The target was an Asp23/Gls24 family envelope stress response protein from Mycobacteriaceae.

Target sequence: MAEIGPDVDPGERGRLTVRNRAVERITEAAALHAPGVHRHGSGLGRLAGRELPRIDVDVAGDRVRADVEVAVEWGRPLADTAAAVRREITDALTHHGGLVVDGVRVHVAAVIPPSAQPQRSVT

Starting minibinder sequence: DPITVEEFLRLIRDAEDSVRENLALVERGETTIPQLLAPGMRRFLRRGIRQLRQLRRDLEAGRVSREEAARRRFEILLEGMRVAYQN

Folding the sequences together gives this model.
Amino acid sequence: MAEIGPDVDPGERGRLTVRNRAVERITEAAALHAPGVHRHGSGLGRLAGRELPRIDVDVAGDRVRADVEVAVEWGRPLADTAAAVRREITDALTHHGGLVVDGVRVHVAAVIPPSAQPQRSVT
Amino acid sequence: DPITVEEFLRLIRDAEDSVRENLALVERGETTIPQLLAPGMRRFLRRGIRQLRQLRRDLEAGRVSREEAARRRFEILLEGMRVAYQN
């Protein structure tokens, strides 16, 4: 069995898998472009128990639907930030992905420390 | 050089609005964000709104410098993170 996993042949299924991963990367990059949204899940994500942004896309033909979870800096307005993420994703999938966006849902799953570095101040 | 007093006043108001939004989510009982569900968070959010409002008034009146206002705004927000992650 060890089969070592079978050698993957590029084929129609491989092509569809590569396209979905490319759409996921475009979506993730767009989410991270929104102000106040950051990766959360390497050193800091253990407090929330998840890696963020979490991207779930459903691509059918030239159409896409995205369900995205993000981490947002503490002190940023959550509703406005989610709207900005939706706009960034829609724009990126339309213009860079060449897709018709059927819908984008954005959920704030965590609030994380502000991005500003602590100043050296008196302890 | 530092941003203007008017720009700082807007930053303080934005933080107050964010804390008020968070309080509304908590009071409605409809958020699943773990940091907002931490024990003591509701009390912090109510206090944070008052502290940010007072800080804005202090900056407007010249009772605090821009540098002190920046430190106090950050300290207020950072206290929320301590409440959120104290478990």

Every structure and binding outcome here was predicted by computer, and none was measured in an assay.

## Candidate 1: positions 18 and 33

The first candidate carried two binder edits, S to Y at position 18 and I to N at position 33. S18, in helix 1, lay against target G75 and R76 and hydrogen-bonded to the R76 backbone, while I33, in a loop, touched target V108, A110 and V111. Predicted affinity decreased sharply, and the starting design was kept. The binder could not be placed reliably. Crowding at 18 or lost hydrophobic contact at 33 could have been responsible.

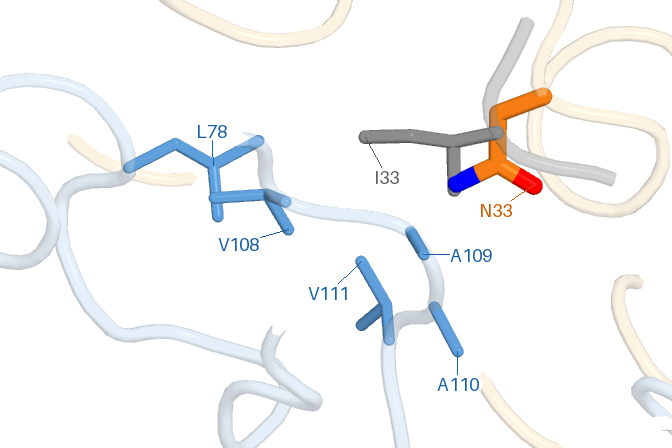
I to N at position 33, overlaid on the earlier pose, with the old side chain gray, the new one orange and target residues, including V108, A110 and V111, blue. Throughout, dashed lines are the polar contacts of just the one model drawn; the text counts only contacts that most of the models share.

## Candidate 2: position 77

Next came L to K at position 77, in helix 3. The leucine rested against target W74 and G75, and its backbone hydrogen-bonded to W74. This candidate was expected to be a much weaker binder than the start. No dependable pose emerged, perhaps because a charged lysine made a poor substitute for leucine beside the tryptophan ring.

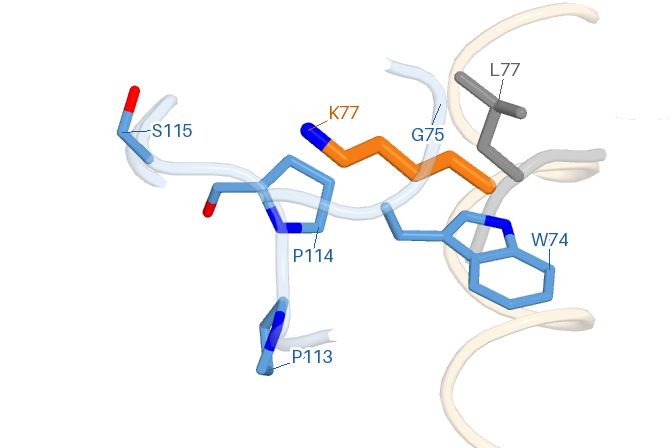
L to K at position 77, overlaid on the earlier pose near target W74 and G75.

## Candidate 3: position 21

In helix 1, the edit was E to Y at position 21. The glutamate touched target L78 and hydrogen-bonded to the backbone of L78 and A79. Predicted affinity decreased relative to the start, and the binder's placement became uncertain. A carboxylate is well suited to accepting hydrogen bonds from backbone amides at the beginning of a helix, a role tyrosine probably could not fill.

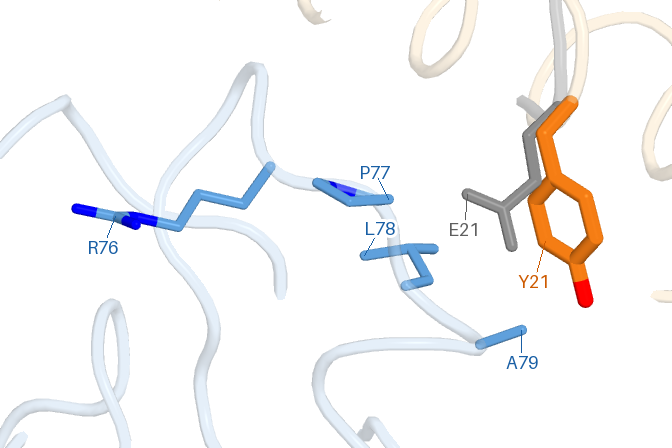
E to Y at position 21, overlaid on the earlier pose near target L78 and A79.

## Candidate 4: position 41

Over in helix 2, M to Y at position 41 replaced a side chain that leaned on target W74. The result was a large decrease in predicted affinity from the start. There was no trustworthy pose to inspect, but flexible methionine may have fitted around the tryptophan in a way that a rigid ring could not.

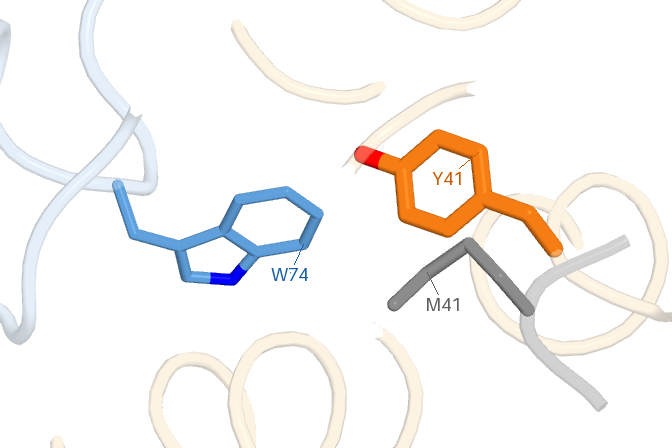
M to Y at position 41, beside target W74.

## Candidate 5: position 77

L to G at position 77 removed the binder side chain that met target W74 and G75. Against the start, predicted affinity decreased steeply, and no clear pose remained. Both glycine and lysine retained the backbone atoms needed for the hydrogen bond, so their shared outcome suggested that leucine's nonpolar bulk mattered. Glycine may also have loosened helix 3.

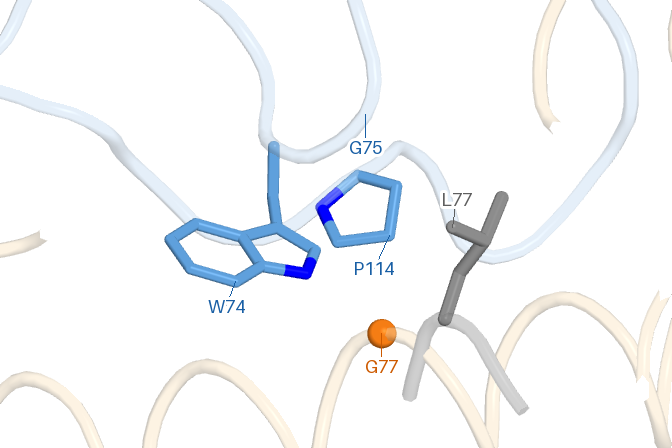
L to G at position 77, with target W74, G75 and P114.

## Candidate 6: position 21

E to R at position 21 reversed the charge of the residue that bonded to the backbone of target L78 and A79. A weaker binder than the start was expected, and its contacts could not be established. Arginine's side chain donates hydrogen bonds, whereas this site apparently called for an acceptor.

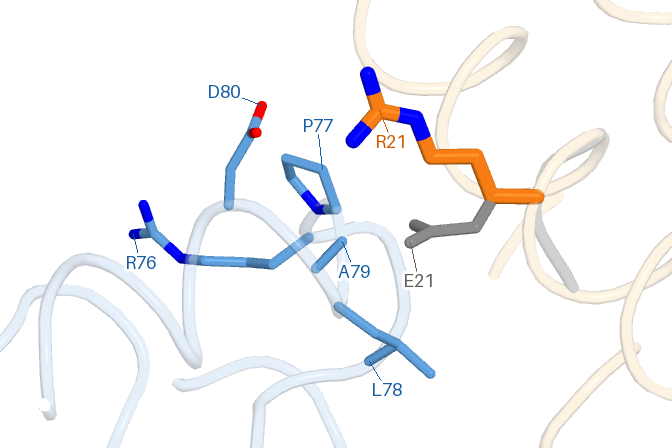
E to R at position 21, overlaid on the earlier pose near target L78, A79 and D80.

## Candidate 7: position 21

With E to L at position 21, the same glutamate beside target L78 and A79 gave way to a purely hydrophobic side chain. Predicted affinity fell far below that of the start, with no reliable pose. All three replacements had removed the carboxylate, suggesting that its hydrogen bonds counted for more than nonpolar contact with target L78.

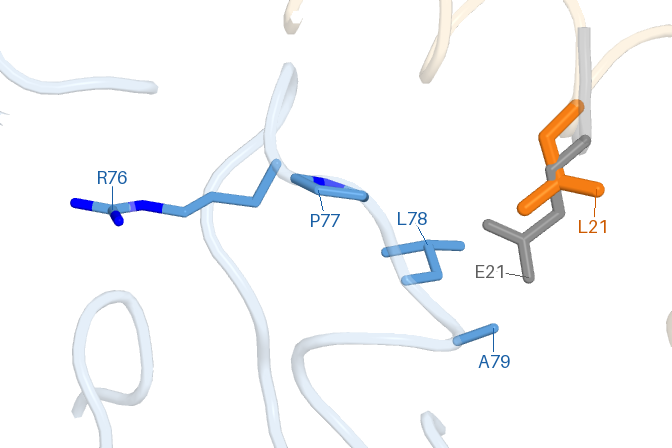
E to L at position 21, with target R76 through A79.

## Candidate 8: position 18

Here the single edit was S to F at position 18, where serine sat against target G75 and bonded to the R76 backbone. This candidate was expected to bind more weakly than the start. Its placement was unresolved, but phenylalanine lacked the hydroxyl and was probably too large for such a close approach to the target's backbone.

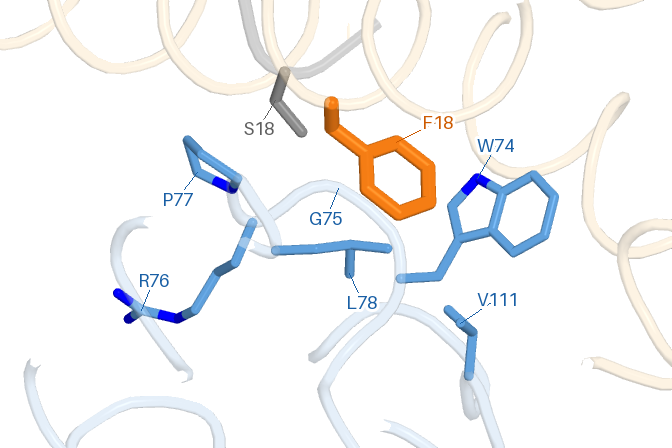
S to F at position 18, with target residues including G75 and R76.

## Candidate 9: position 14

One helical turn earlier, D to R at position 14 changed a binder residue that only grazed target G75. Predicted affinity decreased compared with the start, and no firm pose was obtained. So slight an original contact did not explain the loss.

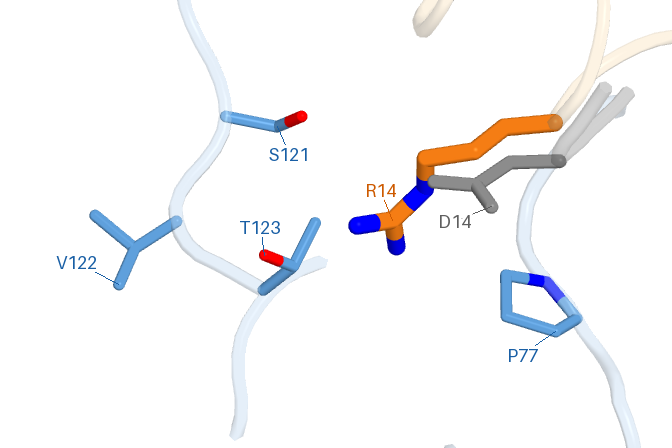
D to R at position 14, with target P77 and S121 through T123.

## Candidate 10: positions 18 and 35

This candidate combined S to Y at position 18 with Q to G at position 35. Binder S18 met target G75 and R76, while Q35, in the loop, touched target A110 and V111 and bonded to the V111 backbone. Predicted affinity decreased greatly, leaving the start as the best design so far. The pose was uncertain, and the edits could not be separated, although every candidate with a ring at 18 had lost ground, consistent with limited room there.

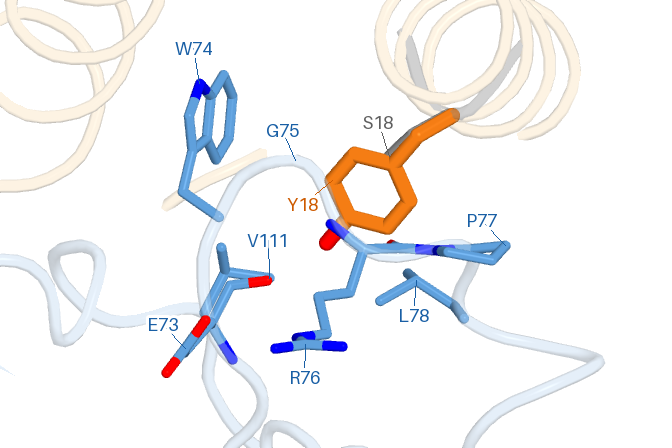
S to Y at position 18, overlaid on the earlier pose near target G75 and R76.

## Candidate 11: position 17

D to I at position 17 altered a helix 1 residue that had no lasting contact with the target. Predicted affinity increased greatly, and this became the best design so far. The new isoleucine settled against target P77, as did binder D14, while binder I33 lost contact with target V111, and binder Q35 with target A110. The likely benefit came from covering proline's nonpolar ring with a hydrophobic side chain.

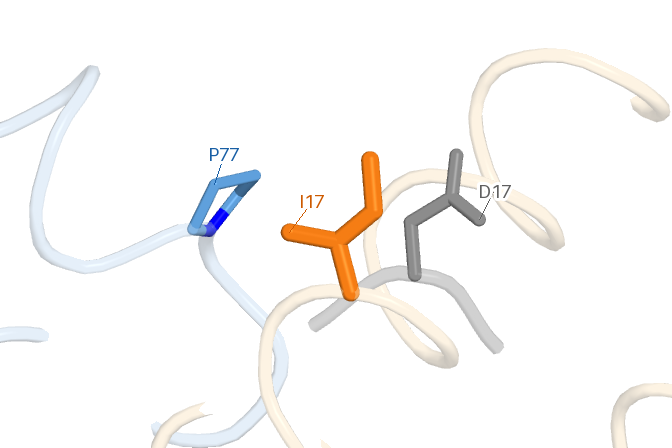
D to I at position 17, beside target P77.

## Candidate 12: position 25

With I17 carried forward, L to G at position 25 removed a helix 1 side chain that just brushed target L78. The candidate was expected to be a weaker binder than the best design so far and was set aside. Glycine made no persistent contact, although binder L11 now reached target P118 and binder I33 regained target V111. Glycine's tendency to destabilize helices may have outweighed those additions.

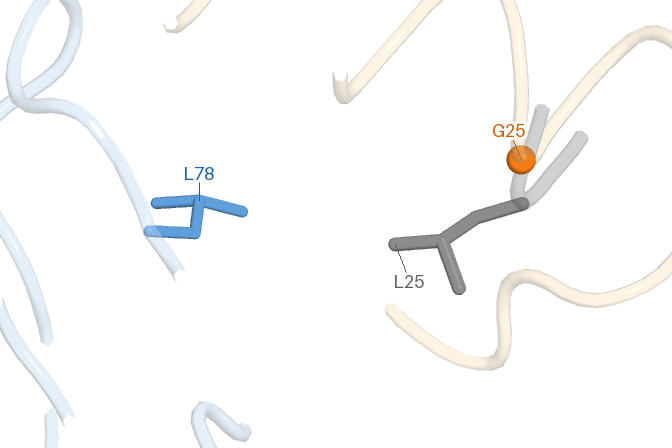
L to G at position 25, beside target L78.

## Candidate 13: position 19

Also in helix 1, V to F at position 19 enlarged a residue that did not consistently reach the target. Predicted affinity increased, so F19 joined I17 in the best design so far. The phenylalanine lay against target W74, while binder L77 lost its contact with target G75. The larger aromatic side chain probably bridged a gap to the tryptophan that valine could not span.

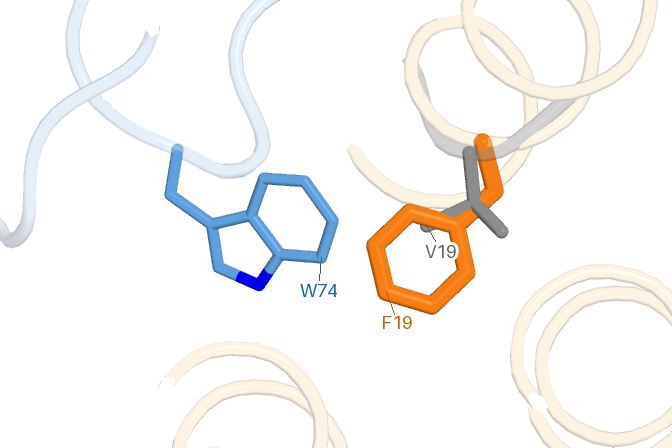
V to F at position 19, beside target W74.

## Candidate 14: positions 8 and 74

Two binder phenylalanines changed together: F to V at position 8, in helix 1, and F to N at position 74, in helix 3. Neither had a stable target contact at this stage, though F74 had touched target P114 in the starting design. A stronger binder was predicted, and both edits were carried forward alongside I17 and F19. Binder V8 made no regular contact, and binder N74 only skimmed target T123. The contacts did not account for the gain, and neither edit could be credited alone.

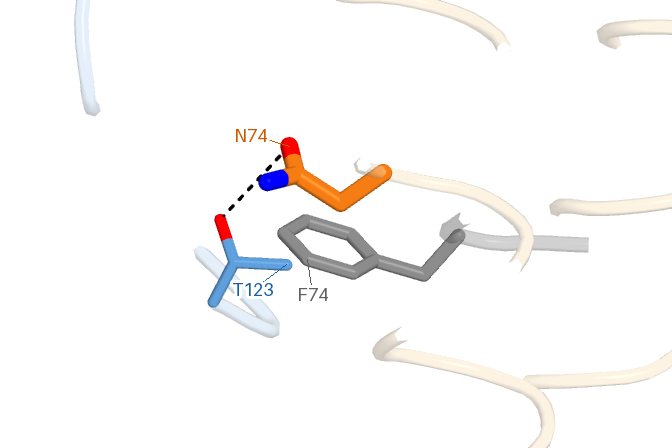
F to N at position 74 of the binder, beside target T123.

## Candidate 15: position 85

Near the end of helix 3, Y to A at position 85 removed a ring that touched target P113 and a hydroxyl that bonded to the target's V111 backbone. Predicted affinity was essentially unchanged, and the best design so far kept its tyrosine. Alanine maintained neither interaction, which suggested that they had contributed little overall.

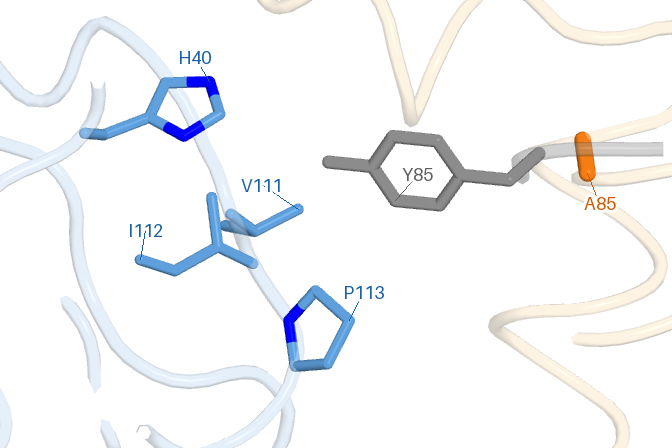
Y to A at position 85, with target H40 and V111 through P113.

## Candidate 16: positions 22 and 79

The next pair was N to D at position 22 and E to S at position 79. Binder N22, in helix 1, lightly touched target W74 and L78, while binder E79, in helix 3, had no sustained target contact. Predicted affinity decreased sharply from the best design so far, and the binder had no reliable placement. A new charge beside those hydrophobic target residues may have been costly, but an effect of the serine on helix 3 could not be excluded.

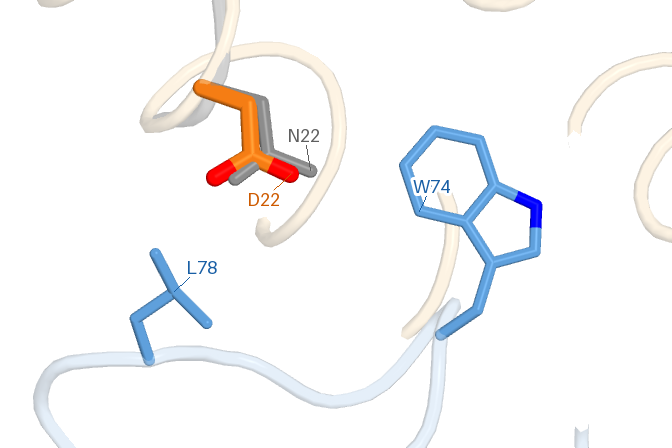
N to D at position 22, overlaid on the earlier pose near target W74 and L78.

## Candidate 17: positions 22 and 85

N to V at position 22 came with Y to A at position 85. The asparagine had grazed target W74 and L78, and the tyrosine had engaged target V111 and P113. Predicted affinity stayed about level with the best design so far, and neither edit was kept. Binder A85 made no lasting contact. Target W74 gained binder V22, L36 and L45 as neighbors but lost M41 and F44, and binder L77 regained target G75. Since the alanine alone had been neutral, valine seemed to exchange one packing arrangement for a comparable one.

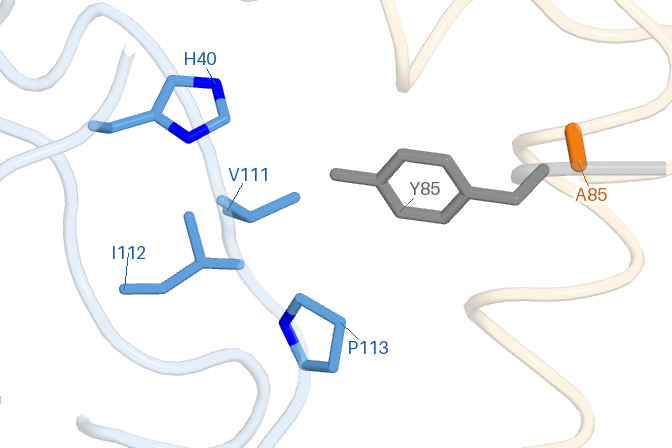
Y to A at position 85 in the paired edit, with target H40 and V111 through P113.

## Candidate 18: position 85

Y to S at position 85 put a small polar residue where tyrosine had met target V111 and P113. This candidate was expected to bind about as well as the best design so far, which was retained. Serine held no steady contact with the target, again suggesting that the tyrosine's interactions were dispensable.

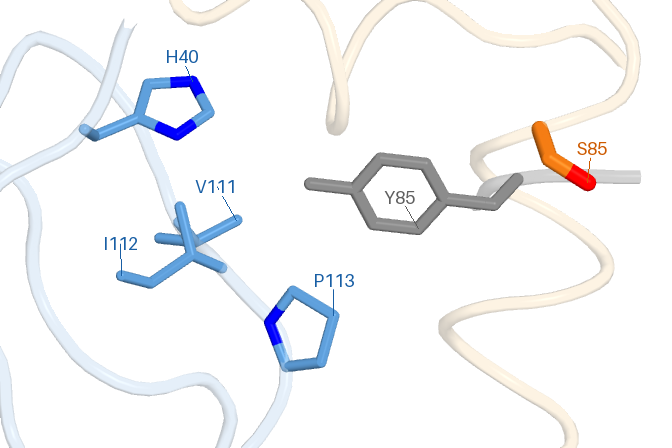
Y to S at position 85, with target H40 and V111 through P113.

## Candidate 19: position 17

I to N at position 17 exchanged the side chain covering target P77 for a polar one of similar size. A much weaker binder was predicted, so isoleucine stayed. Asparagine made no lasting contact, binder E21 also lost its contact with target P77, and binder I33 traded target A109 for V111. With both charged aspartate and neutral asparagine faring far worse than isoleucine, the advantage appeared to lie in hydrophobic contact rather than simply in removing a charge.

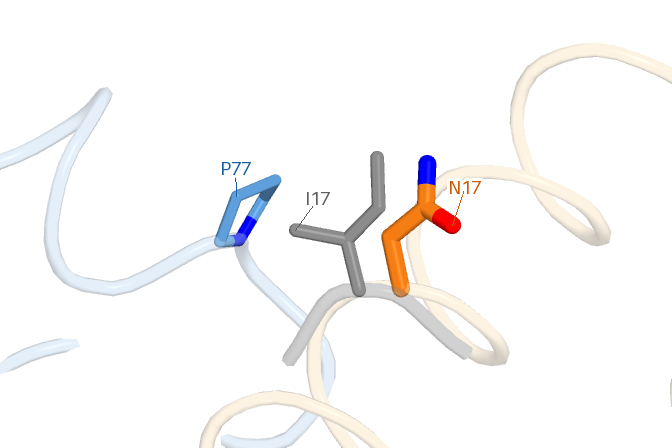
I to N at position 17, beside target P77.

## The overall best design and what the predictions favored

The overall best was candidate 14, which was expected to be a much stronger binder than the start. It carried F to V at position 8, D to I at position 17, V to F at position 19 and F to N at position 74.

Final sequence: DPITVEEVLRLIRDAEISFRENLALVERGETTIPQLLAPGMRRFLRRGIRQLRQLRRDLEAGRVSREEAARRRNEILLEGMRVAYQN

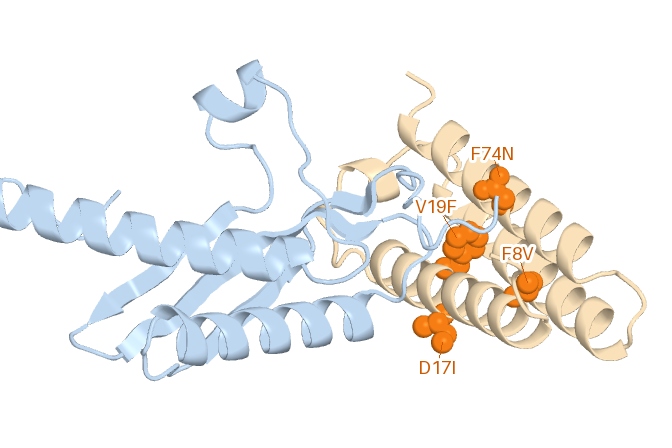
The final complex, with the target pale blue, the binder pale orange and the side chains that differ from the start as orange spheres.

The predictions favored a hydrophobic enclosure for target W74, formed by binder F19, M41, F44, L77 and M81. An aromatic ring helped at 19, whereas tyrosine at 41 and lysine or glycine at 77 were strongly disfavored. Along target V108 to V111, binder I33 and Q35 supplied nonpolar contact and a backbone hydrogen bond, though neither was edited alone. Binder position 85 tolerated small side chains, and the benefit at 8 and 74 was seen only as a pair.

In helix 1, the favored pattern was a hydrophobic residue at 17 to cover target P77, a small serine at 18 to bond to the target's R76 backbone, and glutamate at 21 to bond to the backbone of target L78 and A79. On that same helix, the predictions argued against arginine at 14, polar residues at 17, large rings at 18, loss of the carboxylate at 21, glycine at 25 and, less certainly, a negative charge at 22.